# Minibinder variants against a DUF177 domain-containing protein

Target, a DUF177 domain-containing protein: MKIYVDKIPEGGLELSEKIQPEAFLINMEGISFIKPINVKADVSKIGAEIFVDVVLETHVEYTCGRCLSKFEDIFRKKFNMAQEVRPAEVVELDDEIRQEIILDCPVKIICKAECKGLCPNCGQNLNTGECGCEHNGPIENRPLH

Starting design, an 85-residue minibinder: NLRRRMKLREMVKWFKGVVDEMLSYPNVNERTLKRAKILFSEIEFSYEEFEDDLTEEQREKFKKLLKKLEDYIKKNEERIKKKNQ

Co-folded model of the target and the binder:
Amino acid sequence: MKIYVDKIPEGGLELSEKIQPEAFLINMEGISFIKPINVKADVSKIGAEIFVDVVLETHVEYTCGRCLSKFEDIFRKKFNMAQEVRPAEVVELDDEIRQEIILDCPVKIICKAECKGLCPNCGQNLNTGECGCEHNGPIENRPLH
Amino acid sequence: NLRRRMKLREMVKWFKGVVDEMLSYPNVNERTLKRAKILFSEIEFSYEEFEDDLTEEQREKFKKLLKKLEDYIKKNEERIKKKNQ
Repeated sequence: MKIYVDKIPEGGLELSEKIQPEAFLINMEGISFIKPINVKADVSKIGAEIFVDVVLETHVEYTCGRCLSKFEDIFRKKFNMAQEVRPAEVVELDDEIRQEIILDCPVKIICKAECKGLCPNCGQNLNTGECGCEHNGPIENRPLH
Repeated sequence: NLRRRMKLREMVKWFKGVVDEMLSYPNVNERTLKRAKILFSEIEFSYEEFEDDLTEEQREKFKKLLKKLEDYIKKNEERIKKKNQ
């Protein structure tokens, strides 16, 4: 998504674009993009700075970080940025968007808050069944702090 | 830049926590080992993407986590291969 600084009106500029996920060169096994990424950007300019509020939204298939089951969900991300600009500069958002997606780290995504994970011995998905293995309960992810 | 640094700090803490939890199970099956391989790939990709934005201390933590996880994966692959012979 490109922002043409010389085309930003005094009241701001709203941009909207559907970007194919392949354009971001994201190769992470825990996430697959099912649909194009909807990018909405609200741009304002004050002096030699632009201020951009970005909303990303798409449909994804995650691999659960605890039980490895695949599930579909809505990926939604908001972020903002400010950048000093030259007159008639063209600002490309794609690198910033890519980095914000990577920062959300697919391994953090679990299918549900109470996911029991896999039995470490036999690999049984403890959400869908039980196993006869001896262990001190289901495998659980560490809480985020 | 402050926002970026805070998010990177959280990411490093999260990776350390998940690696420590994974390594608490010294002998795992092939499916659980696949979880470890996905984690390794994620940490490696994130390190390559953000290496220049990390502090030297954070780079050292990443390298240490990748090394620990690589050794864990290799050990369990060898053990599983031997068990299947």

The binder meets the target with its first two helices and the loop between them. At one end of the site, a target helix presents hydrophobic I102 and L103 among charged E96, R98, E100 and D104. At the other, the binder's loop and the start of helix 2 meet target G65–L68 and L118–G123. Target I26–M28, V107 and K108 provide further surface for the binder's helices.

All structures and binding effects described here are computed, not measured. Each mutant is built on the working design, the best-ranked sequence so far, and compared with it.

## 1. L8I

Binder L8, in helix 1, rests against target L103. Isoleucine brings a predicted loss, and the starting design stays. The mutant cannot be placed reliably; branching nearer the backbone may suit this helical position less well.

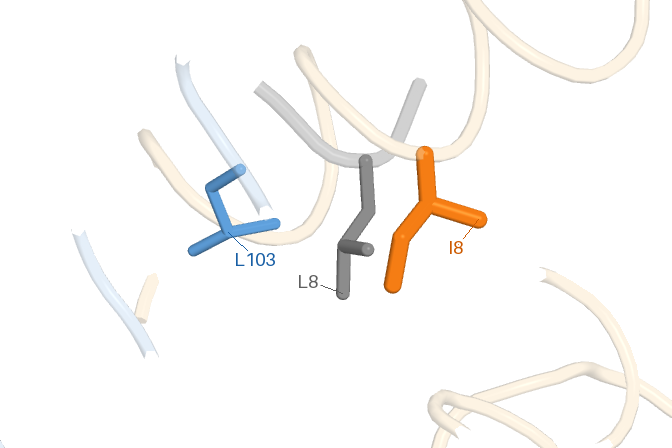
L8I beside target L103, with the old side chain gray, the new one orange and target residues blue. Throughout, dashed lines are the polar contacts of just the one model drawn; a bond that most other predictions lack is treated as absent in the text.

## 2. N29Y

In the binder's loop, N29 hydrogen-bonds to the backbones of target P120 and C122 and touches N121. Predicted binding is reduced with tyrosine, which is dropped. No dependable binding geometry emerges, possibly because the ring is too bulky where the backbones meet.

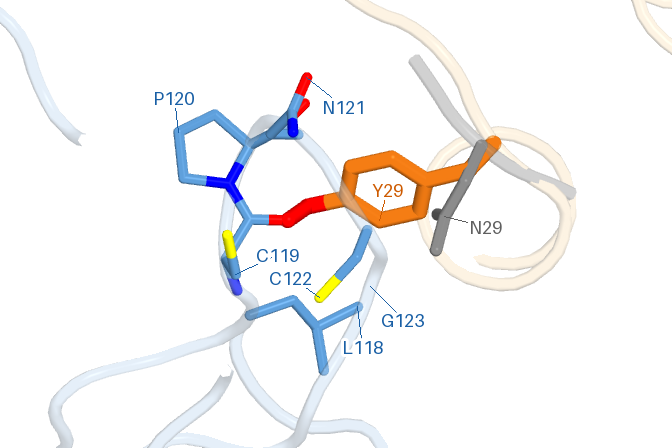
N29Y with target L118 through G123.

## 3. Y25W

Y25, also in the binder's loop, lies against target P120 and I139. The mutation gives a predicted loss and is not kept. The binder's placement becomes uncertain, and the larger ring may fit this surface poorly.

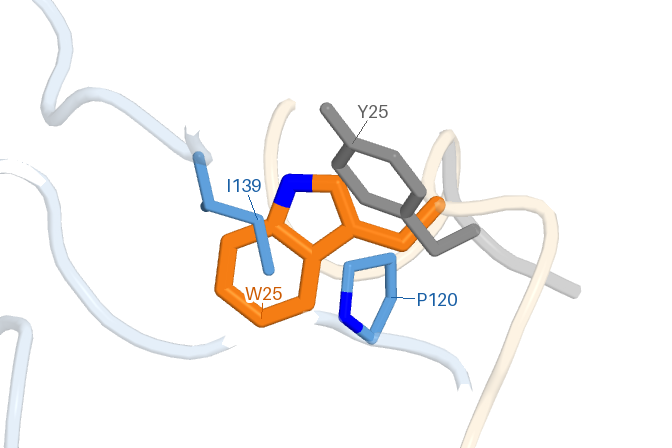
Y25W, overlaid on the earlier design's pose, with target P120 and I139.

## 4. W14E

Binder W14, in helix 1, contacts target K108, P143 and L144. Glutamate produces a large predicted gain, and this mutant becomes the working design.

E14 sits against target V107. Binder K7 gains a salt bridge to target D104, while binder V18 and R35 reach target K108 and G65, respectively. Some other contacts with target C105 and V107 disappear. Removing the bulky ring probably lets helix 1 settle differently. A negative charge may also suit nearby target K108, although no salt bridge forms between them.

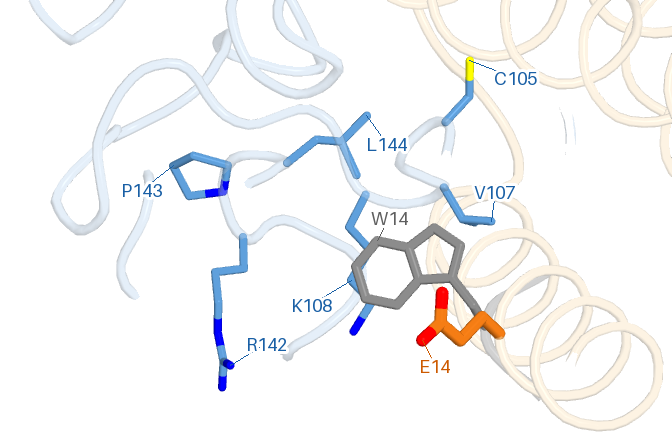
W14E with target C105, V107, K108 and R142–L144.

## 5. K7Y and R35L

In helix 1, binder K7 pairs with target D104, touches L103 and lies near like-charged K77. In helix 2, binder R35 hydrogen-bonds to the target's G65 backbone and contacts R66 and L68. Predicted binding is unchanged, so neither mutation is kept.

Y7 retains target L103 and L35 adds target L118, but the old polar bonds go, as do binder R4's salt bridges. Added packing may offset the lost charge pairing.

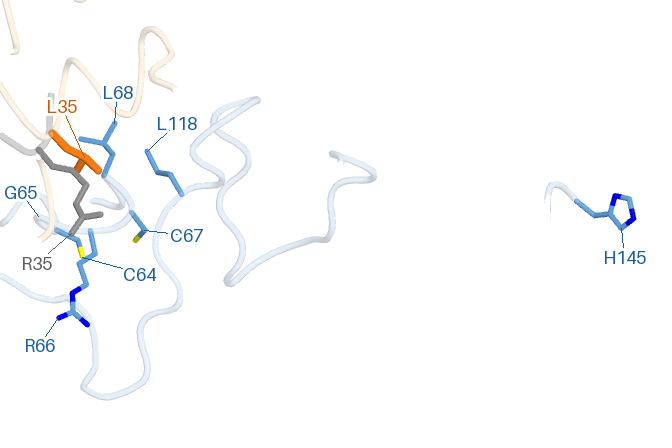
R35L with target C64–L68, L118 and H145.

## 6. T32I and E49K

Both positions are in binder helix 2: T32 hydrogen-bonds to the backbone of target C119, and E49 forms a salt bridge with target R98 while touching I102. The result is a large predicted loss, and the pair is discarded. The modelled complex is unreliable. Lysine facing target R98 could be repelled, but its effect cannot be separated from that of T32I.

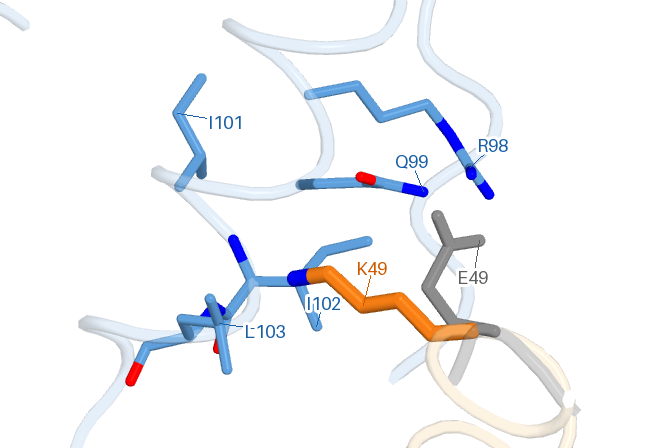
E49K, overlaid on the earlier design's pose, with target R98, Q99 and I101–L103.

## 7. F45M

Binder F45, in helix 2, nestles against target I26, N27, M28 and I102. Methionine reduces predicted binding, so phenylalanine stays. M45 reaches the same residues, leaving the loss unexplained by contacts alone; a rigid, flat ring may fill the space better than a flexible chain.

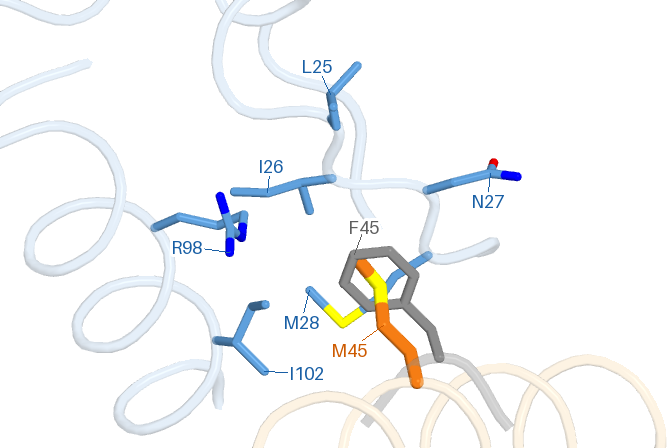
F45M with target L25–M28, R98 and I102.

## 8. I38N and E49I

Along binder helix 2, I38 touches target E29, and E49 engages target R98 and I102. Predicted binding falls sharply, and the working design stands. There is no trustworthy pose to inspect. Isoleucine cannot form the salt bridge, and asparagine is less hydrophobic and less favorable in a helix, so either mutation could contribute.

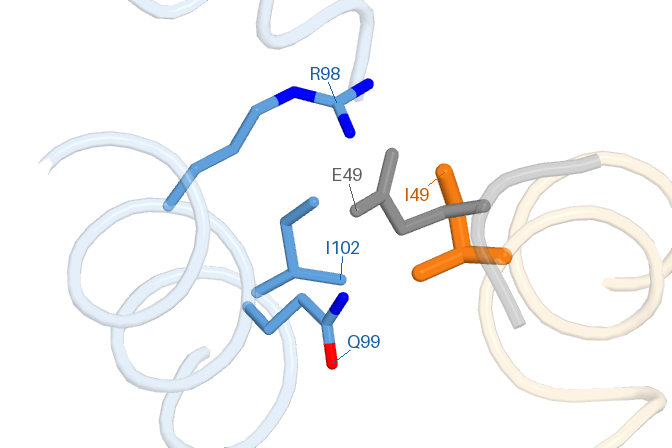
E49I with target R98, Q99 and I102.

## 9. N29S and E42Q

Binder N29 shares a backbone hydrogen bond with target P120 and touches N121 and C122. Binder E42, in helix 2, only grazes target M28, I31, P106, V107 and I109. Predicted binding is greatly improved, and both mutations enter the working design.

S29 keeps the bond to target P120 and adds one to the G123 backbone. Q42 bonds to the backbone of target E29, and binder R35 reaches target L118. Serine plausibly fits the close approach, while glutamine can donate a hydrogen bond that charged glutamate cannot. Neither can be credited alone.

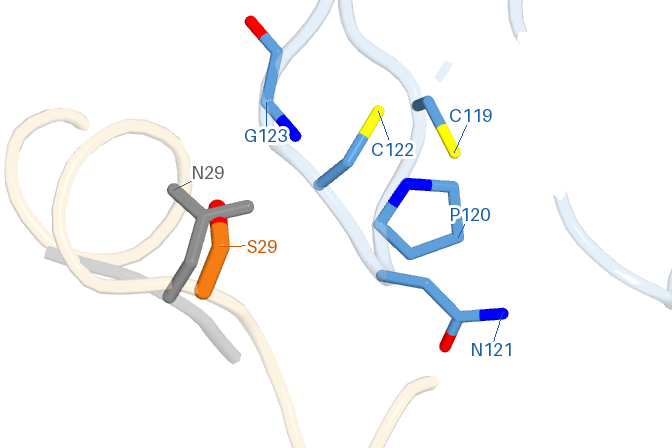
N29S with target C119 through G123.

## 10. Q42N

Binder Q42 hydrogen-bonds to the backbone of target E29. Shortening it causes a predicted loss, so glutamine is retained. N42 keeps the bond and lies against target M28 and E29, while binder R35 loses target L118. The shorter amide may require a less favorable position of helix 2.

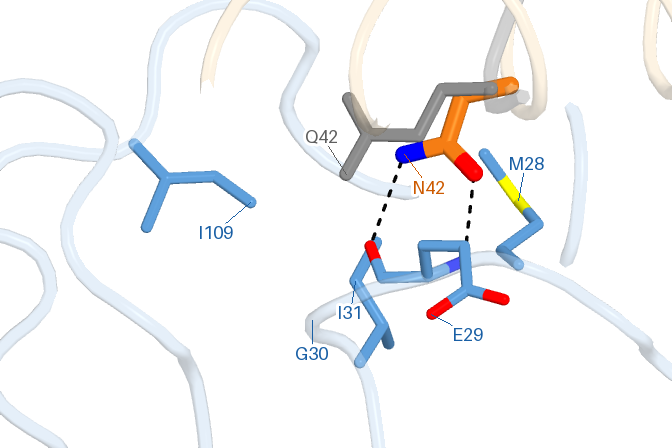
Q42N with target M28–I31 and I109.

## 11. G17E and T32F

Binder G17, in helix 1, has no consistent target partner; T32 bonds to the target's C119 backbone and touches P120. Together the mutations yield a predicted gain and are carried forward.

E17 forms a salt bridge with target K108. F32 gives up the hydrogen bond and covers target L118 and P120, and binder S41 gains a hydrogen bond to target E29. Charge pairing, hydrophobic burial and a steadier helix without glycine could all contribute.

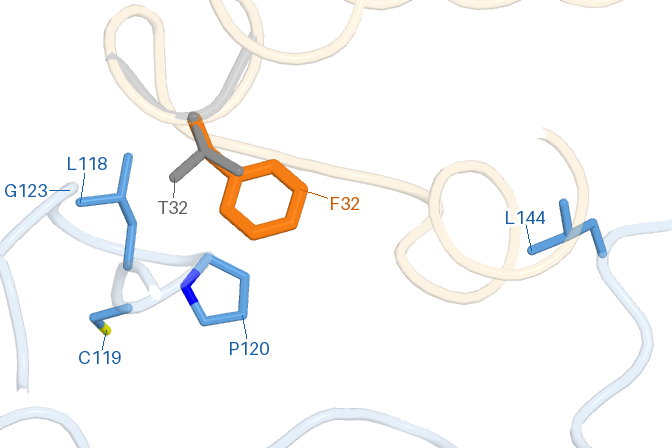
T32F with target L118–P120, G123 and L144.

## 12. S29P and R35K

Binder S29 bonds to the backbones of target P120 and G123, and binder R35 to those of target G65 and R66. Predicted binding holds level, and the working design stays as it is. P29 loses the hydrogen bonds but touches target P120–C122; K35 keeps arginine's packing and the bond to target R66. A close fit may matter more here than any particular bond.

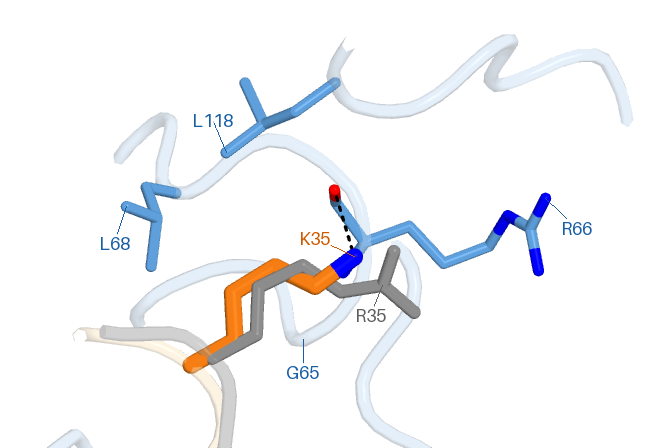
R35K with target G65, R66, L68 and L118.

## 13. E17W and K37Y

Binder E17 pairs with target K108, while K37, in helix 2, just brushes target E29. There is no clear predicted gain or loss, and neither mutation is adopted. W17 lies against target K108 and P143, and Y37 finds no lasting partner. The ring's packing may compensate for the salt bridge.

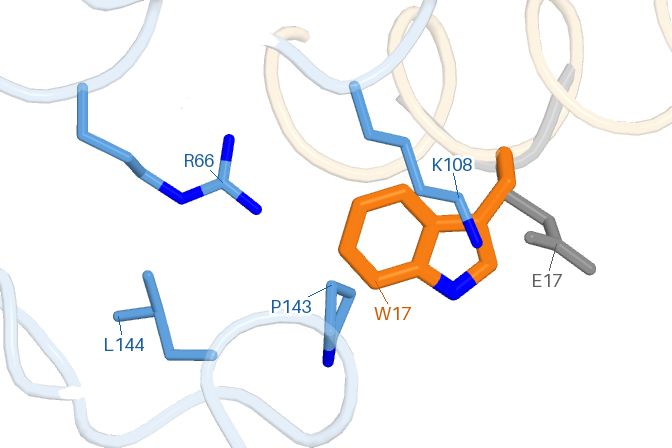
E17W with target R66, K108, P143 and L144.

## 14. R3L and F32Y

In helix 1, binder R3 pairs with target E100 but sits near positively charged K77. Binder F32 covers target L118 and P120. Predicted binding is essentially unchanged, so R3 and F32 remain. Y32 preserves the ring contacts, whereas L3 makes no consistent contact. Losing an attraction and a repulsion together may balance out.

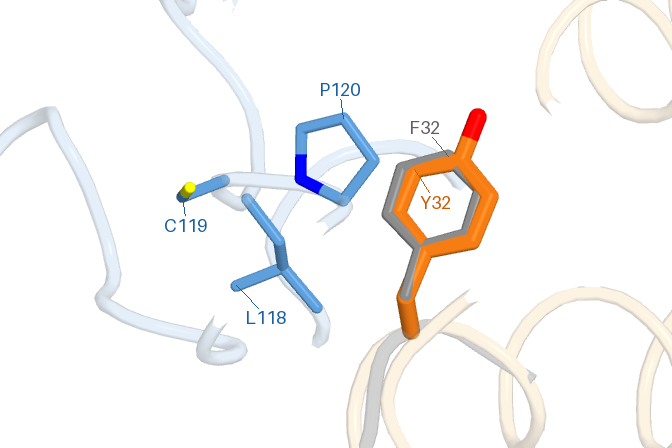
F32Y with target L118, C119 and P120.

## 15. P26L

P26, in the binder's loop, touches target I139. Leucine leaves predicted binding about the same and is not carried forward. L26 only skims target R142, suggesting that the proline's contact contributes little.

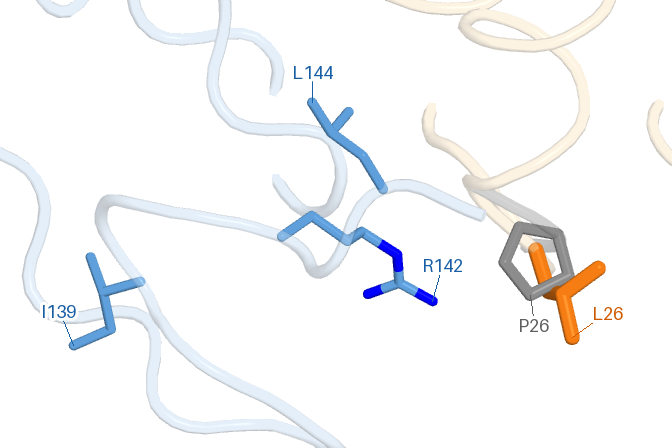
P26L with target I139, R142 and L144.

## 16. Y25F and F32N

Binder Y25 rests on target P120, G137 and P138, and binder F32 on target L118 and P120. The pair is neutral for predicted binding and is set aside. F25 keeps the same partners, so the hydroxyl appears dispensable. N32 touches target L118 and bonds to the C119 backbone, perhaps making up for the missing ring.

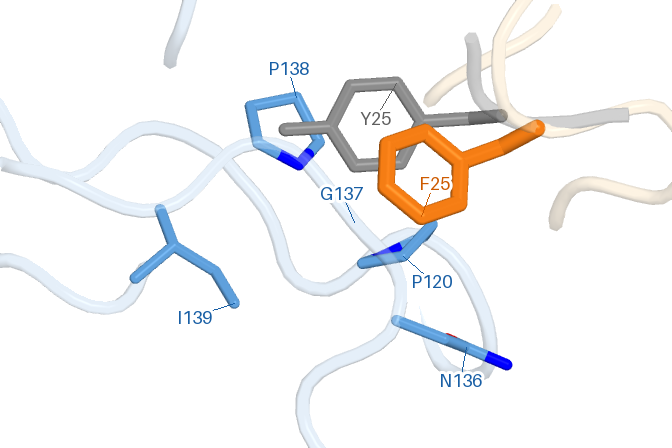
Y25F with target P120 and N136–I139.

## 17. E21D and R31K

Binder E21, in helix 1, has marginal contact with target R66; R31, in helix 2, meets target L68, L118 and G123. Predicted binding shows no real change, and the working design is kept. D21 has no stable partner and K31 retains only target G123, which suggests that the lost contacts are secondary.

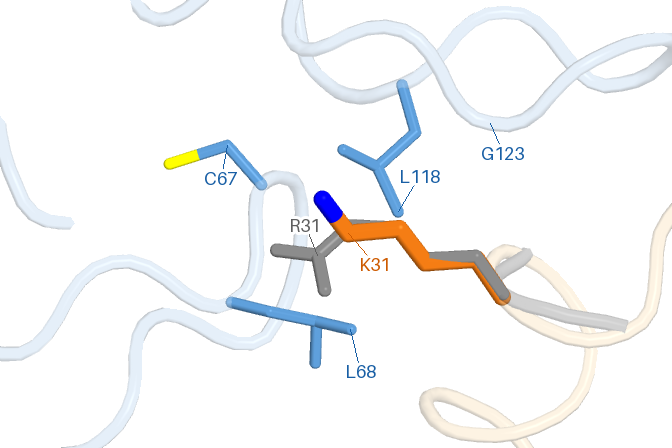
R31K with target C67, L68, L118 and G123.

## The best-ranked design

Mutant 11 ranks best overall, combining W14E, G17E, N29S, T32F and E42Q. Its interface is confidently modelled, with a large predicted gain over the start.

Final sequence: NLRRRMKLREMVKEFKEVVDEMLSYPNVSERFLKRAKILFSQIEFSYEEFEDDLTEEQREKFKKLLKKLEDYIKKNEERIKKKNQ

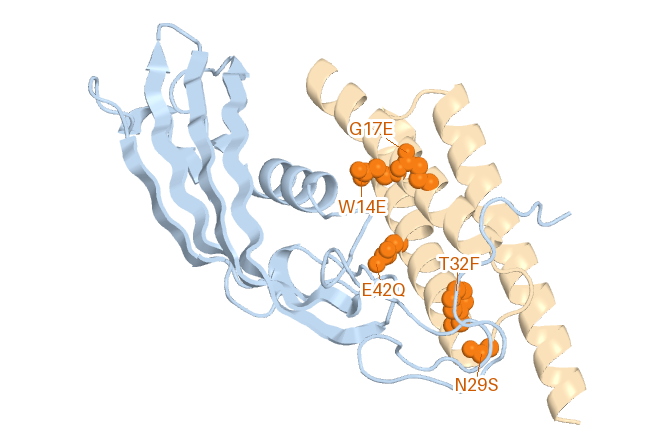
The final complex, with the target pale blue, the binder pale orange and side chains that differ from the start as orange spheres.

## What the target wants from a binder

Around target I102 and L103, the predictions favor hydrophobic side chains bordered by complementary charges. Binder L8 and F45 outrank isoleucine and methionine, respectively, and M11 and F50 share this patch. Binder R4 and K7 pair with the target helix's acidic residues, and binder E49 with target R98.

Beside target V107 and K108, the predictions prefer glutamate to tryptophan at binder position 14, the clearest gain from a single mutation. Position 17 accommodates either. At binder position 42, they favor glutamine, which reaches the backbone of target E29.

Near target L118–G123, they favor a single aromatic ring at binder position 25 and a compact residue at 29. Binder positions 32 and 35 appear to accept either packing or backbone hydrogen bonding, though that evidence comes from paired mutations.

The changes to avoid, by these predictions, are tryptophan at binder 14 or 25, tyrosine at 29 and a shorter amide at 42. Replacing binder E49 also looks risky: both mutants lacking it show large predicted losses, although each carries another mutation.